# Reading a minibinder's interface with a DUF3862 protein

The surface covered here belongs to a DUF3862 domain-containing protein from Apilactobacillus. It consists mostly of β-strands and nearby loops, with exposed methionines among serines, threonines and a few charged residues. A 75-residue minibinder lies against it, mainly through strands of its own. Every structure and every effect on binding described here comes from computation rather than experiment.

Target: MKKFASIATISLLALTISACGNSNDKKGTNNSSSSSKVVNNSKVTMDHYQAIKLSSMMDNSGGDSEKTVKNILGKPSKISTSETNGKKMVTYTWDKLNTSFKAKNVNVGFNDGKAMTKSYANLNLNQMKPLDSSKVKSIKNGASYQDVINKLGTPSAESSAGSGNMAMTESIYLTSTKGDATGFTFMGGHVSQISTNKIK

Starting binder: MLRYGDKEVHIIEREVTDPESGERYLVVFVLLVDPDGDIQAFLPLIFRYRNPDGEEYRELDYVPPEVAEIYERNR

Co-folded model of the target and the binder:
Amino acid sequence: MKKFASIATISLLALTISACGNSNDKKGTNNSSSSSKVVNNSKVTMDHYQAIKLSSMMDNSGGDSEKTVKNILGKPSKISTSETNGKKMVTYTWDKLNTSFKAKNVNVGFNDGKAMTKSYANLNLNQMKPLDSSKVKSIKNGASYQDVINKLGTPSAESSAGSGNMAMTESIYLTSTKGDATGFTFMGGHVSQISTNKIK
Amino acid sequence: MLRYGDKEVHIIEREVTDPESGERYLVVFVLLVDPDGDIQAFLPLIFRYRNPDGEEYRELDYVPPEVAEIYERNR
């Protein structure tokens, strides 16, 4: 794969180097979220996360607006904003999650005011119960995202981009306390690749 | 062993092609694992390919600022 010259250019505009993404930095607090239609939700559930509709990577159509996401998830704990090539990029973070959701935070990334990406991670490798490898091996290419969640439960980490047949999701499940993990790549909501990794 | 400070970096690259338009995308997933075992999953990076005269170009289509530096230093 050739090197990404474009990333180097964009990195200079990102100048928010004090953040490694999912930090719970309170910079950029939600002073704009006090509109009369904002519905605050005290805790985010996995169902709330899954309900966020992402836009098409091709034309940014179909994604939930910032207002709609706030109605579903409530007031974010942190908002980060940057601008690249006249295009506003905004990230919302929630750190008050329901116990059904064992992640530290949920993130939603917006492209021109529409949700394009979302992610979460579980709390800690040493506190997560590894999934039985026999359950993981029962998942085959073509399995739906919801079937995988129903069979295996919440992933240790997950990130998603896009919608429709181009939607991409990577879900990571621990299979040992030593960082062995299985990754499921979903394309269009169906498993397209299964990989094994060592995380730590 | 990719690292960012005291954290391990895990980078997962996935190419996807739109079957209708033929446009190609690279979606990049980044995880950090700190020494205490905490996992951070970033919002993905999205790049759109351009292919003038058989050359591949990548244009950043969506780059969350918090992850771009980590990816650049470890690609």
């Amino acid at each position: 794969m050739k090197k990404f010259a474009s990333i180097a250019t964009i990195s200079l505009l990102a100048l928010t180097i004090s953040a490694c993404g999912n930090s719970n930095d309170k910079k950029g607090t939600n002073n704009s979220s006090s509109s009369s239609k904002v519905v605050n939700n005290s805790k985010v559930t996995m169902d709330h996360y899954q309900a966020i509709k992402l836009s098409s990577m091709m034309d940014n159509s179909g994604g939930d607006s910032e207002k709609t996401v706030k109605n579903i998830l409530g007031k974010p704990s942190k908002i980060s904003t940057s601008e690249t090539n006249g295009k506003k990029m905004v990230t919302y973070t929630w750190d008050k999650l329901n116990t059904s959701f064992k992640a530290k935070n949920v993130n939603v990334g917006f492209n021109d005011g529409k949700a394009m990406t979302k992610s979460y991670a579980n709390l800690n490798l040493n506190q997560m119960k590894p999934l039985d490898s026999s359950k993981v091996k029962s998942i085959k290419n073509g399995a739906s995202y919801q079937d995988v969640i129903n069979k295996l439960g919440t992933p240790s980490a997950e990130s998603s981009a896009g919608s429709g047949n181009m939607a991409m999701t990577e879900s990571i499940y621990l299979t040992s306390t030593k960082g062995d993990a299985t990754g499921f790549t979903f394309m269009g909501g169906h498993v397209s690749q299964i990989s094994t990794n060592k995380i730590k | 062993m990719l690292r960012y400070g005291d954290k391990e970096v895990h980078i997962i690259e996935r190419e996807v092609t739109d079957p209708e338009s033929g446009e190609r995308y690279l979606v990049v997933f980044v995880l950090l694992v700190d020494p205490d075992g905490d996992i951070q999953a970033f919002l993905p990076l999205i790049f759109r390919y351009r292919n003038p005269d058989g050359e591949e170009y990548r244009e950043l289509d969506y780059v969350p600022p918090e992850v771009a530096e980590i990816y650049e230093r470890n690609r």

Each mutant is built from and compared with the working design, the best binder so far.

## Phe29Leu

Q: Binder Phe29, on strand 3, rests against target Ser159, Met168 and Glu170. What happens with leucine?

A: The mutant is predicted to bind far worse and is dropped. Leu29 keeps Met168 and Glu170 but misses Ser159, the binder shifts, and its Val16 loses Met168. The broad ring probably fills space that leucine cannot.

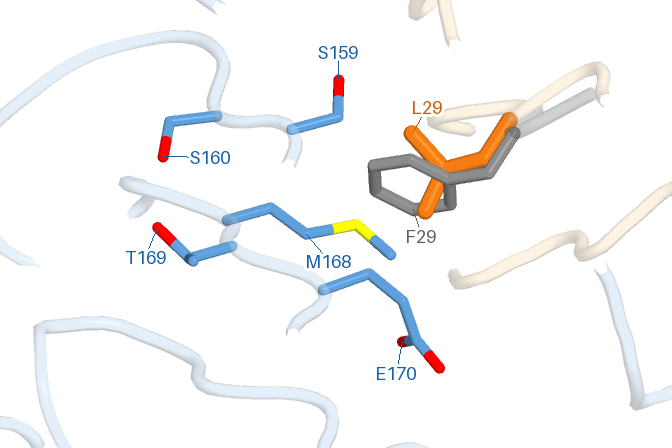
Phe29Leu beside target Ser159, Met168 and Glu170, with the old side chain gray, the new one orange and target residues blue. These views use one predicted model apiece and draw its polar contacts as dashes; the text follows the consensus of the predictions, so the two can differ.

## Phe42Leu + Asp61Val

Q: Binder Phe42, on strand 4, makes a backbone hydrogen bond to target Ser159. Asp61, on strand 5, grazes target Met57, Lys87 and Met89. How do two aliphatic replacements fare?

A: The modelled interaction gets stronger, and this becomes the working design. In a shifted pose, Leu42 packs against target Ala157, Glu158, Ser159 and Glu170, with its backbone bonded to Ser119. Val61 meets target Met116. The added nonpolar packing may outweigh a lost salt bridge between binder Asp38 and target Lys104, though neither mutation can be credited alone.

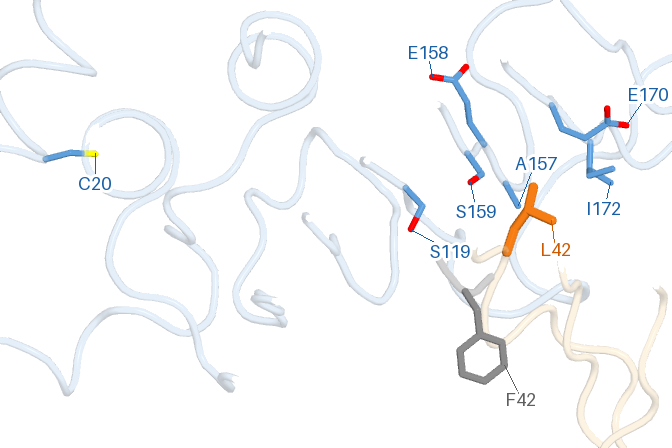
Phe42Leu with target Ser119, Ala157, Glu158, Ser159 and Glu170.

## Asp38Trp + Ala41Trp

Q: Binder loop residue Asp38 touches target Asn124 and hydrogen-bonds to the Leu125 backbone, while Ala41 on strand 4 only brushes target Ala121. What do two tryptophans do?

A: The pair is predicted to be harmless but no better, and is left behind. Trp38 lies along target Lys104 and Asn122 through Asn124, and Trp41 reaches Ala121, Ala157 through Ser159, Glu170 and Ile172. However, binder Ile39 loses target Ala157 and Ile199, so the rings may simply trade one set of contacts for another.

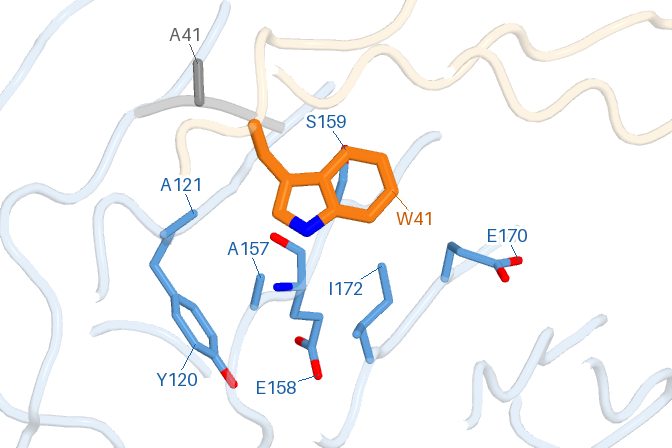
Ala41Trp near target Ala121, Ala157, Glu170 and Ile172, with the old binder laid onto the new pose.

## Asp18Leu + Glu23Tyr

Q: Binder Asp18, on strand 2, contacts target Met166, and Glu23, on strand 3, skims target Met58. How does replacing both acids play out?

A: The mutant underperforms in silico and is discarded. Leu18 touches both methionines, but Tyr23 finds no lasting partner, and the pose moves. These contacts do not clearly explain the loss.

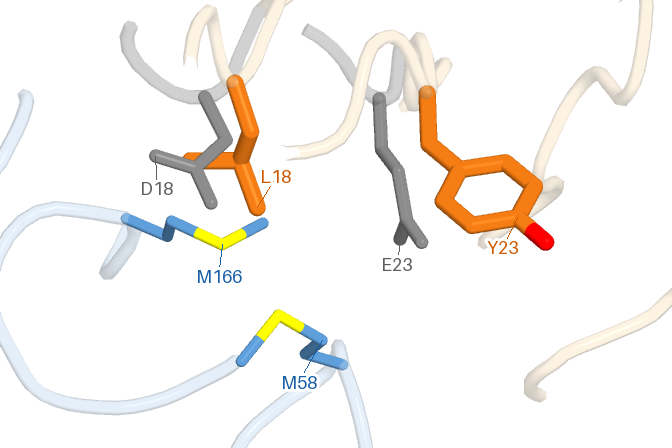
Asp18Leu + Glu23Tyr near target Met58 and Met166, with the old binder laid onto the new pose.

## Tyr25Trp + Val27Gln

Q: On binder strand 3, Tyr25 sits against target Met57, Met58 and Met166, and Val27 against Met57 and Met168. What follows from a larger ring and an amide?

A: They are predicted to destabilize the complex and are not kept. Both retain their methionine partners, but the binder moves, separating its Ile12 from target Glu170 and its Val16 from Met166. Either the added bulk or a polar group among greasy side chains could be responsible.

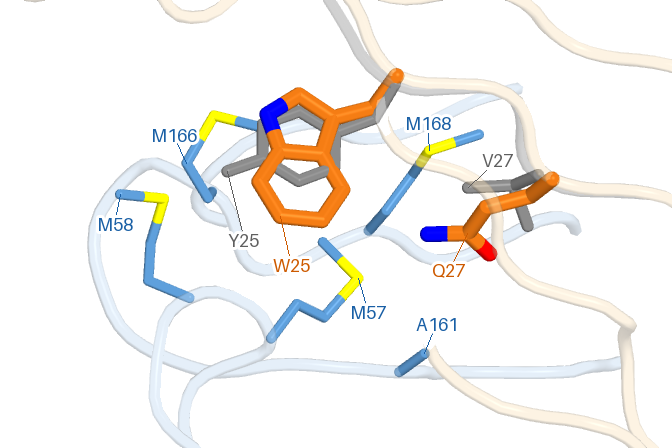
Tyr25Trp + Val27Gln among target Met57, Met58, Met166 and Met168, with the old binder laid onto the new pose.

## Tyr62Leu + Pro64Ser

Q: Binder Tyr62, on strand 5, covers target Met89, Gly109, Phe110 and Thr117 and hydrogen-bonds to Thr91 and the Val90 backbone. Loop residue Pro64 just reaches target Thr91. What changes with leucine and serine?

A: Predicted binding is about the same, so the working design stands. Leu62 settles against target Met89, Asn111, Met116 and Thr117, while Ser64 has no steady contact. Nonpolar packing may make up for the missing hydrogen bonds.

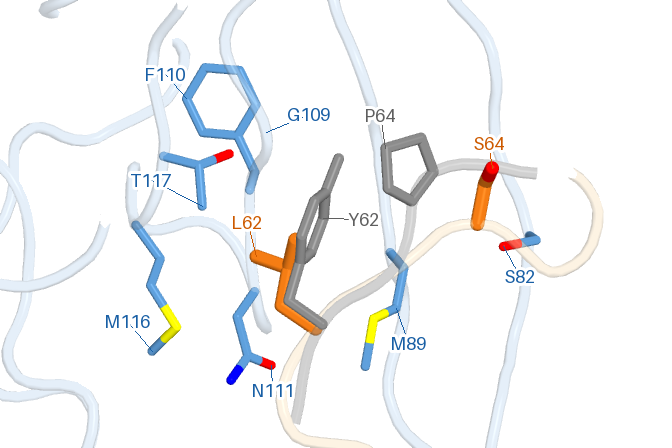
Tyr62Leu + Pro64Ser with target Met89, Asn111, Met116 and Thr117.

## Arg14Leu + Gly37Ile

Q: Binder Arg14, on strand 2, lies against target Met168, Thr185 and Gln193, hydrogen-bonding to Thr185. Loop residue Gly37 sits lightly by target Leu125, Ile199 and Lys200. What if both become branched and nonpolar?

A: The mutant is predicted to bind far worse and is set aside. Its placement is too uncertain for new contacts to be read. Leucine cannot make arginine's side-chain hydrogen bond, and isoleucine may strain a loop that relies on glycine's flexibility; either could contribute.

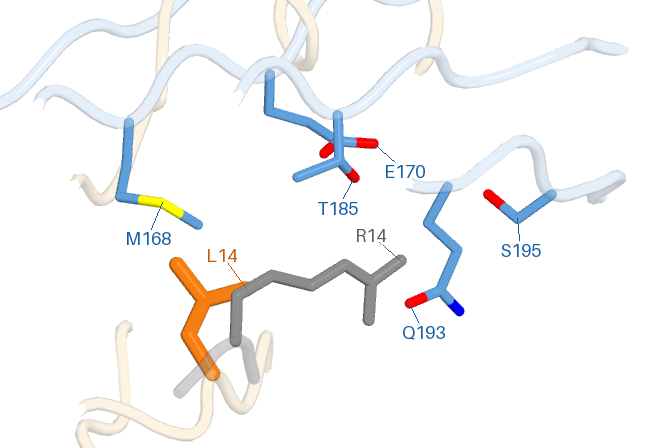
Arg14Leu near target Met168, Thr185 and Gln193, with the mutant laid onto the earlier design's pose.

## Ile46Met

Q: Binder Ile46, on strand 4, nestles among target Met57, Met116 and Ala161. How does methionine compare?

A: The modelled interaction gets weaker, so isoleucine stays. Met46 has the same partners, but the pose shifts, costing binder Leu43 its contact with target Asn107 and binder Tyr62 its bond to the Val90 backbone. A compact, β-branched side chain may hold this strand in place better than a flexible one.

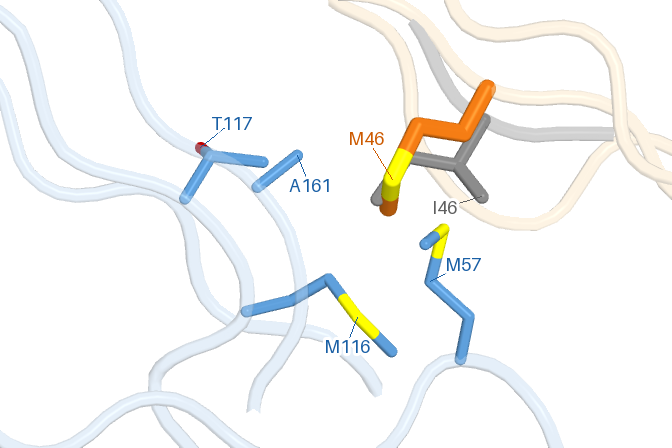
Ile46Met among target Met57, Met116 and Ala161.

## Ile46Val + Val63Gln

Q: Binder Ile46 again starts against target Met57, Met116 and Ala161, and loop residue Val63 leans on target Thr84 and Met89. What about valine and glutamine, respectively?

A: The mutant performs about equally in silico and is not adopted. Val46 retains only Met57, and Gln63 barely meets Thr84 and Met89. Since valine is also β-branched, shape may matter more than reach at position 46.

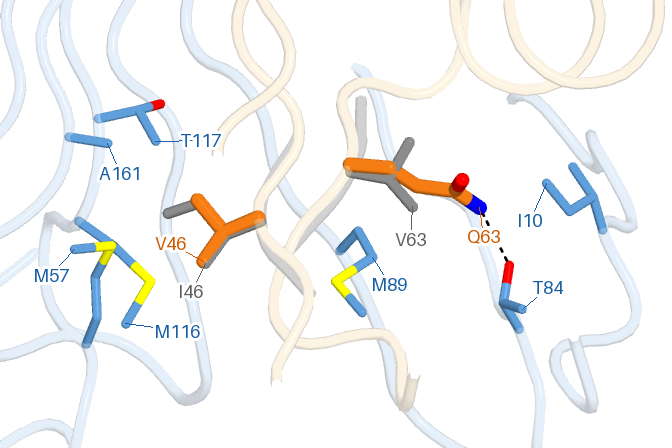
Ile46Val + Val63Gln with target Met57, Thr84, Met89, Met116 and Ala161.

## Ile12Arg

Q: Binder Ile12, on strand 2, touches target Glu170. What does a positive charge do here?

A: It is predicted to be harmless, without a gain, and is not carried forward. Arg12 forms a salt bridge with Glu170 and hydrogen bonds to target Ser195 and Asn197. The cost of stripping water from these groups may cancel the benefit of pairing them.

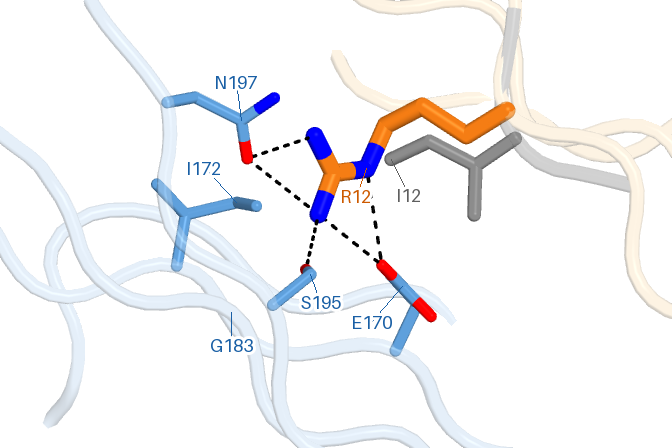
Ile12Arg with target Glu170, Ser195 and Asn197.

## Ile46Gln + Leu60Ser

Q: Binder Ile46 contacts target Met57, Met116 and Ala161. Leu60, on strand 5, touches target Thr84 and Met89, and its backbone bonds to Lys87. What if both turn polar?

A: The pair is predicted to destabilize the complex greatly and is dropped. Gln46 has no stable contact, Ser60 only grazes target Ser6, and the displaced binder's Arg14 loses target Met168 while its Val16 loses Met166. Glutamine plausibly suits the nonpolar site poorly, but its effect is not isolated.

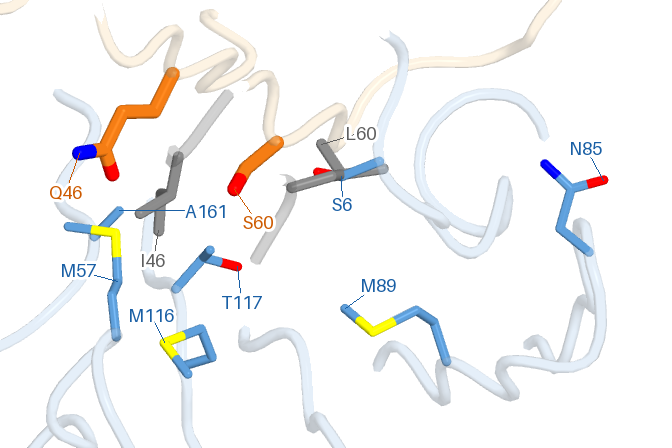
Ile46Gln + Leu60Ser with target Ser6, Met57, Met89, Met116 and Ala161.

## Val16Glu

Q: Binder Val16, on strand 2, sits among target Met166, Met168 and Met187. How does an acid fare there?

A: The modelled interaction is essentially unchanged, and valine remains. Glu16 gives up Met166, keeps the other methionines and hydrogen-bonds to target Ser192. Its methylene groups probably supply packing while its charged tip finds a polar partner.

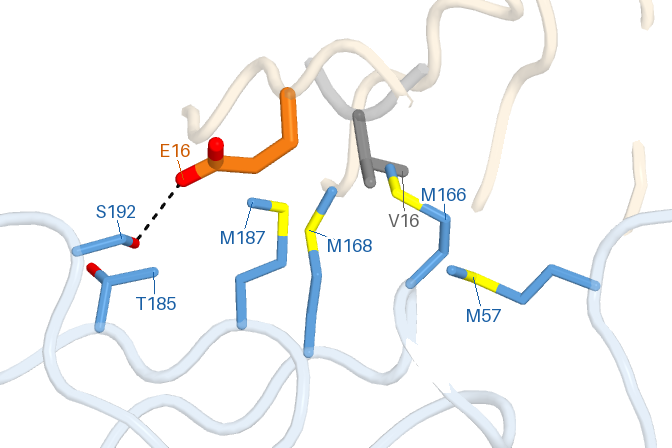
Val16Glu with target Met166, Met168, Met187 and Ser192.

## Tyr25Phe + Phe47Tyr

Q: Binder Tyr25 rests on target Met57, Met58 and Met166, while Phe47 on strand 4 has no steady target contact in the working design. What comes of exchanging their ring types?

A: The mutant outperforms in silico and becomes the working design. Phe25 keeps the same methionines, Tyr47 still lacks a steady partner, and binder Glu23 now packs against target Met58. A ring without a hydroxyl may suit the methionine cluster better, although position 47 could contribute indirectly.

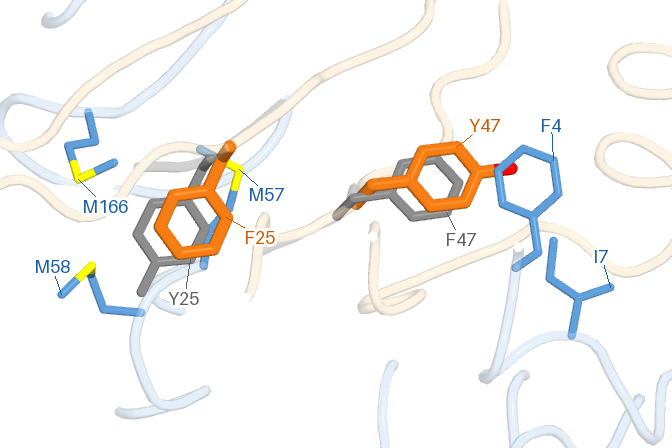
Tyr25Phe + Phe47Tyr with target Phe4, Ile7, Met57, Met58 and Met166.

## Glu15Ile

Q: Binder Glu15, on strand 2, glances off target Met187. What does isoleucine do in its place?

A: Predicted binding hardly changes, and the mutation is not kept. Ile15 makes no lasting target contact. Strand side chains alternate direction, so this one probably points away from the face used by binder Arg14 and Val16.

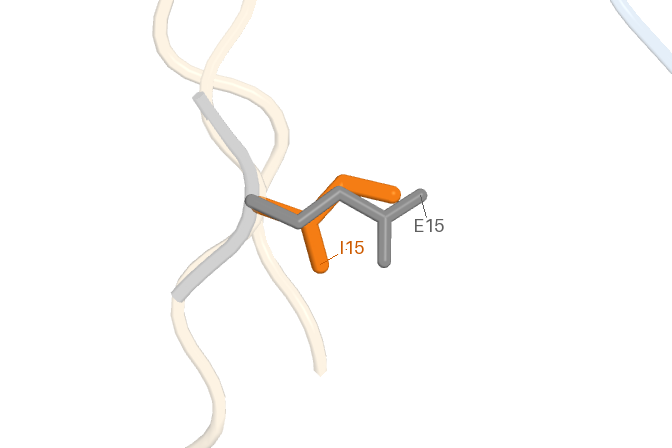
Glu15Ile, with no target residue close enough to be drawn.

## Leu60Gly

Q: Binder Leu60 now touches only target Thr84. What happens when its side chain is removed?

A: The mutation is predicted to be helpful and joins the working design. Gly60 makes no steady target contact, so the contacts do not explain the gain. Leucine is evidently dispensable here, which hints that Ile46Gln caused the earlier loss alongside Leu60Ser, though serine and glycine need not behave alike.

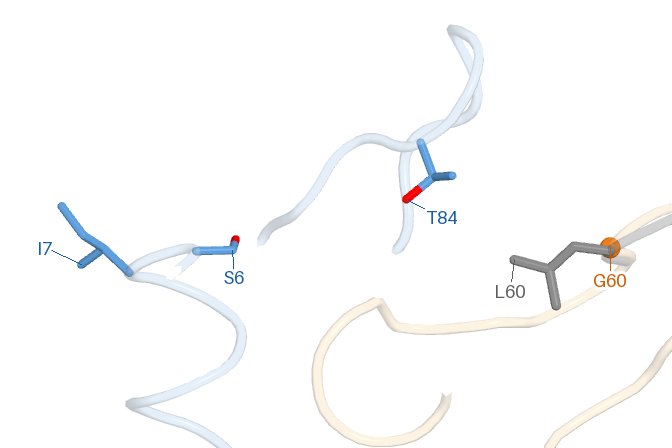
Leu60Gly near target Ser6, Ile7 and Thr84.

## Gln40Glu + Val63Ser

Q: Binder Gln40, on strand 4, packs against and hydrogen-bonds to target Lys104, while Val63 now only skirts target Thr84 and Met89. How do glutamate and serine compare?

A: The pair is predicted to be neutral and is not retained. Glu40 forms a salt bridge with Lys104, and Ser63 brushes Met89. Exchanging one polar interaction for another probably gains little.

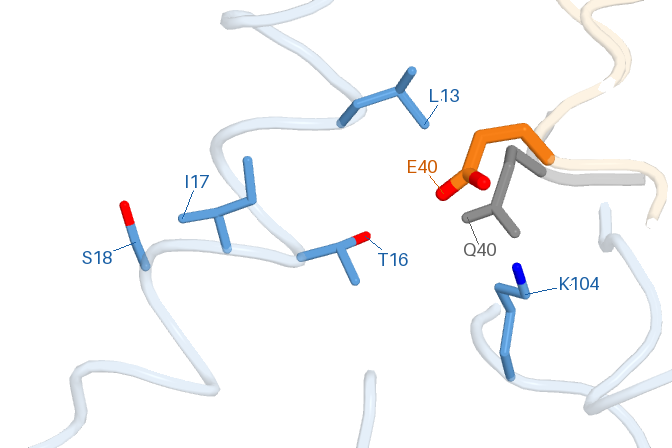
Gln40Glu near target Lys104.

## The resulting design

The best design overall carries Tyr25Phe + Phe42Leu + Phe47Tyr + Leu60Gly + Asp61Val. It is predicted to bind far better than the starting binder, with a confidently modelled interface.

Final binder: MLRYGDKEVHIIEREVTDPESGERFLVVFVLLVDPDGDIQALLPLIYRYRNPDGEEYREGVYVPPEVAEIYERNR

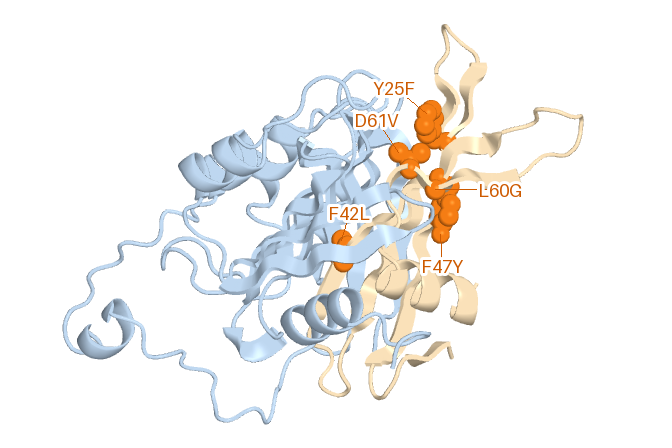
The whole final complex, with the target pale blue, the binder pale orange and side chains that differ from the start as orange spheres.

## What this target wants

The predictions favor well-fitted nonpolar packing along the target's methionine-rich strands and loops. Binder position 29 prefers phenylalanine to leucine over target Ser159, Met168 and Glu170. Position 46 favors a β-branched residue, isoleucine or valine, beside target Met57. Phe25 and Val27 cover the cluster of target Met57, Met58, Met166 and Met168, Leu42 lies over target Ala157 through Ser159, and Val61 meets target Met116, although these positions were only changed in pairs.

Binder Arg14, bonded to target Thr185, and Gly37 are safest left alone, since replacing them together is predicted to be very harmful. Position 60 favors glycine over leucine, while positions 12, 15, 16, 40, 62 and 63 tolerate other chemistry.

The predictions argue against methionine at binder position 46 and, less directly, against glutamine at 27 or 46, tryptophan at 25, and Leu18 paired with Tyr23. New salt bridges to target Glu170 or Lys104, and tryptophans at binder positions 38 and 41, bring no computed advantage, so extra contacts alone are a poor guide to improvement.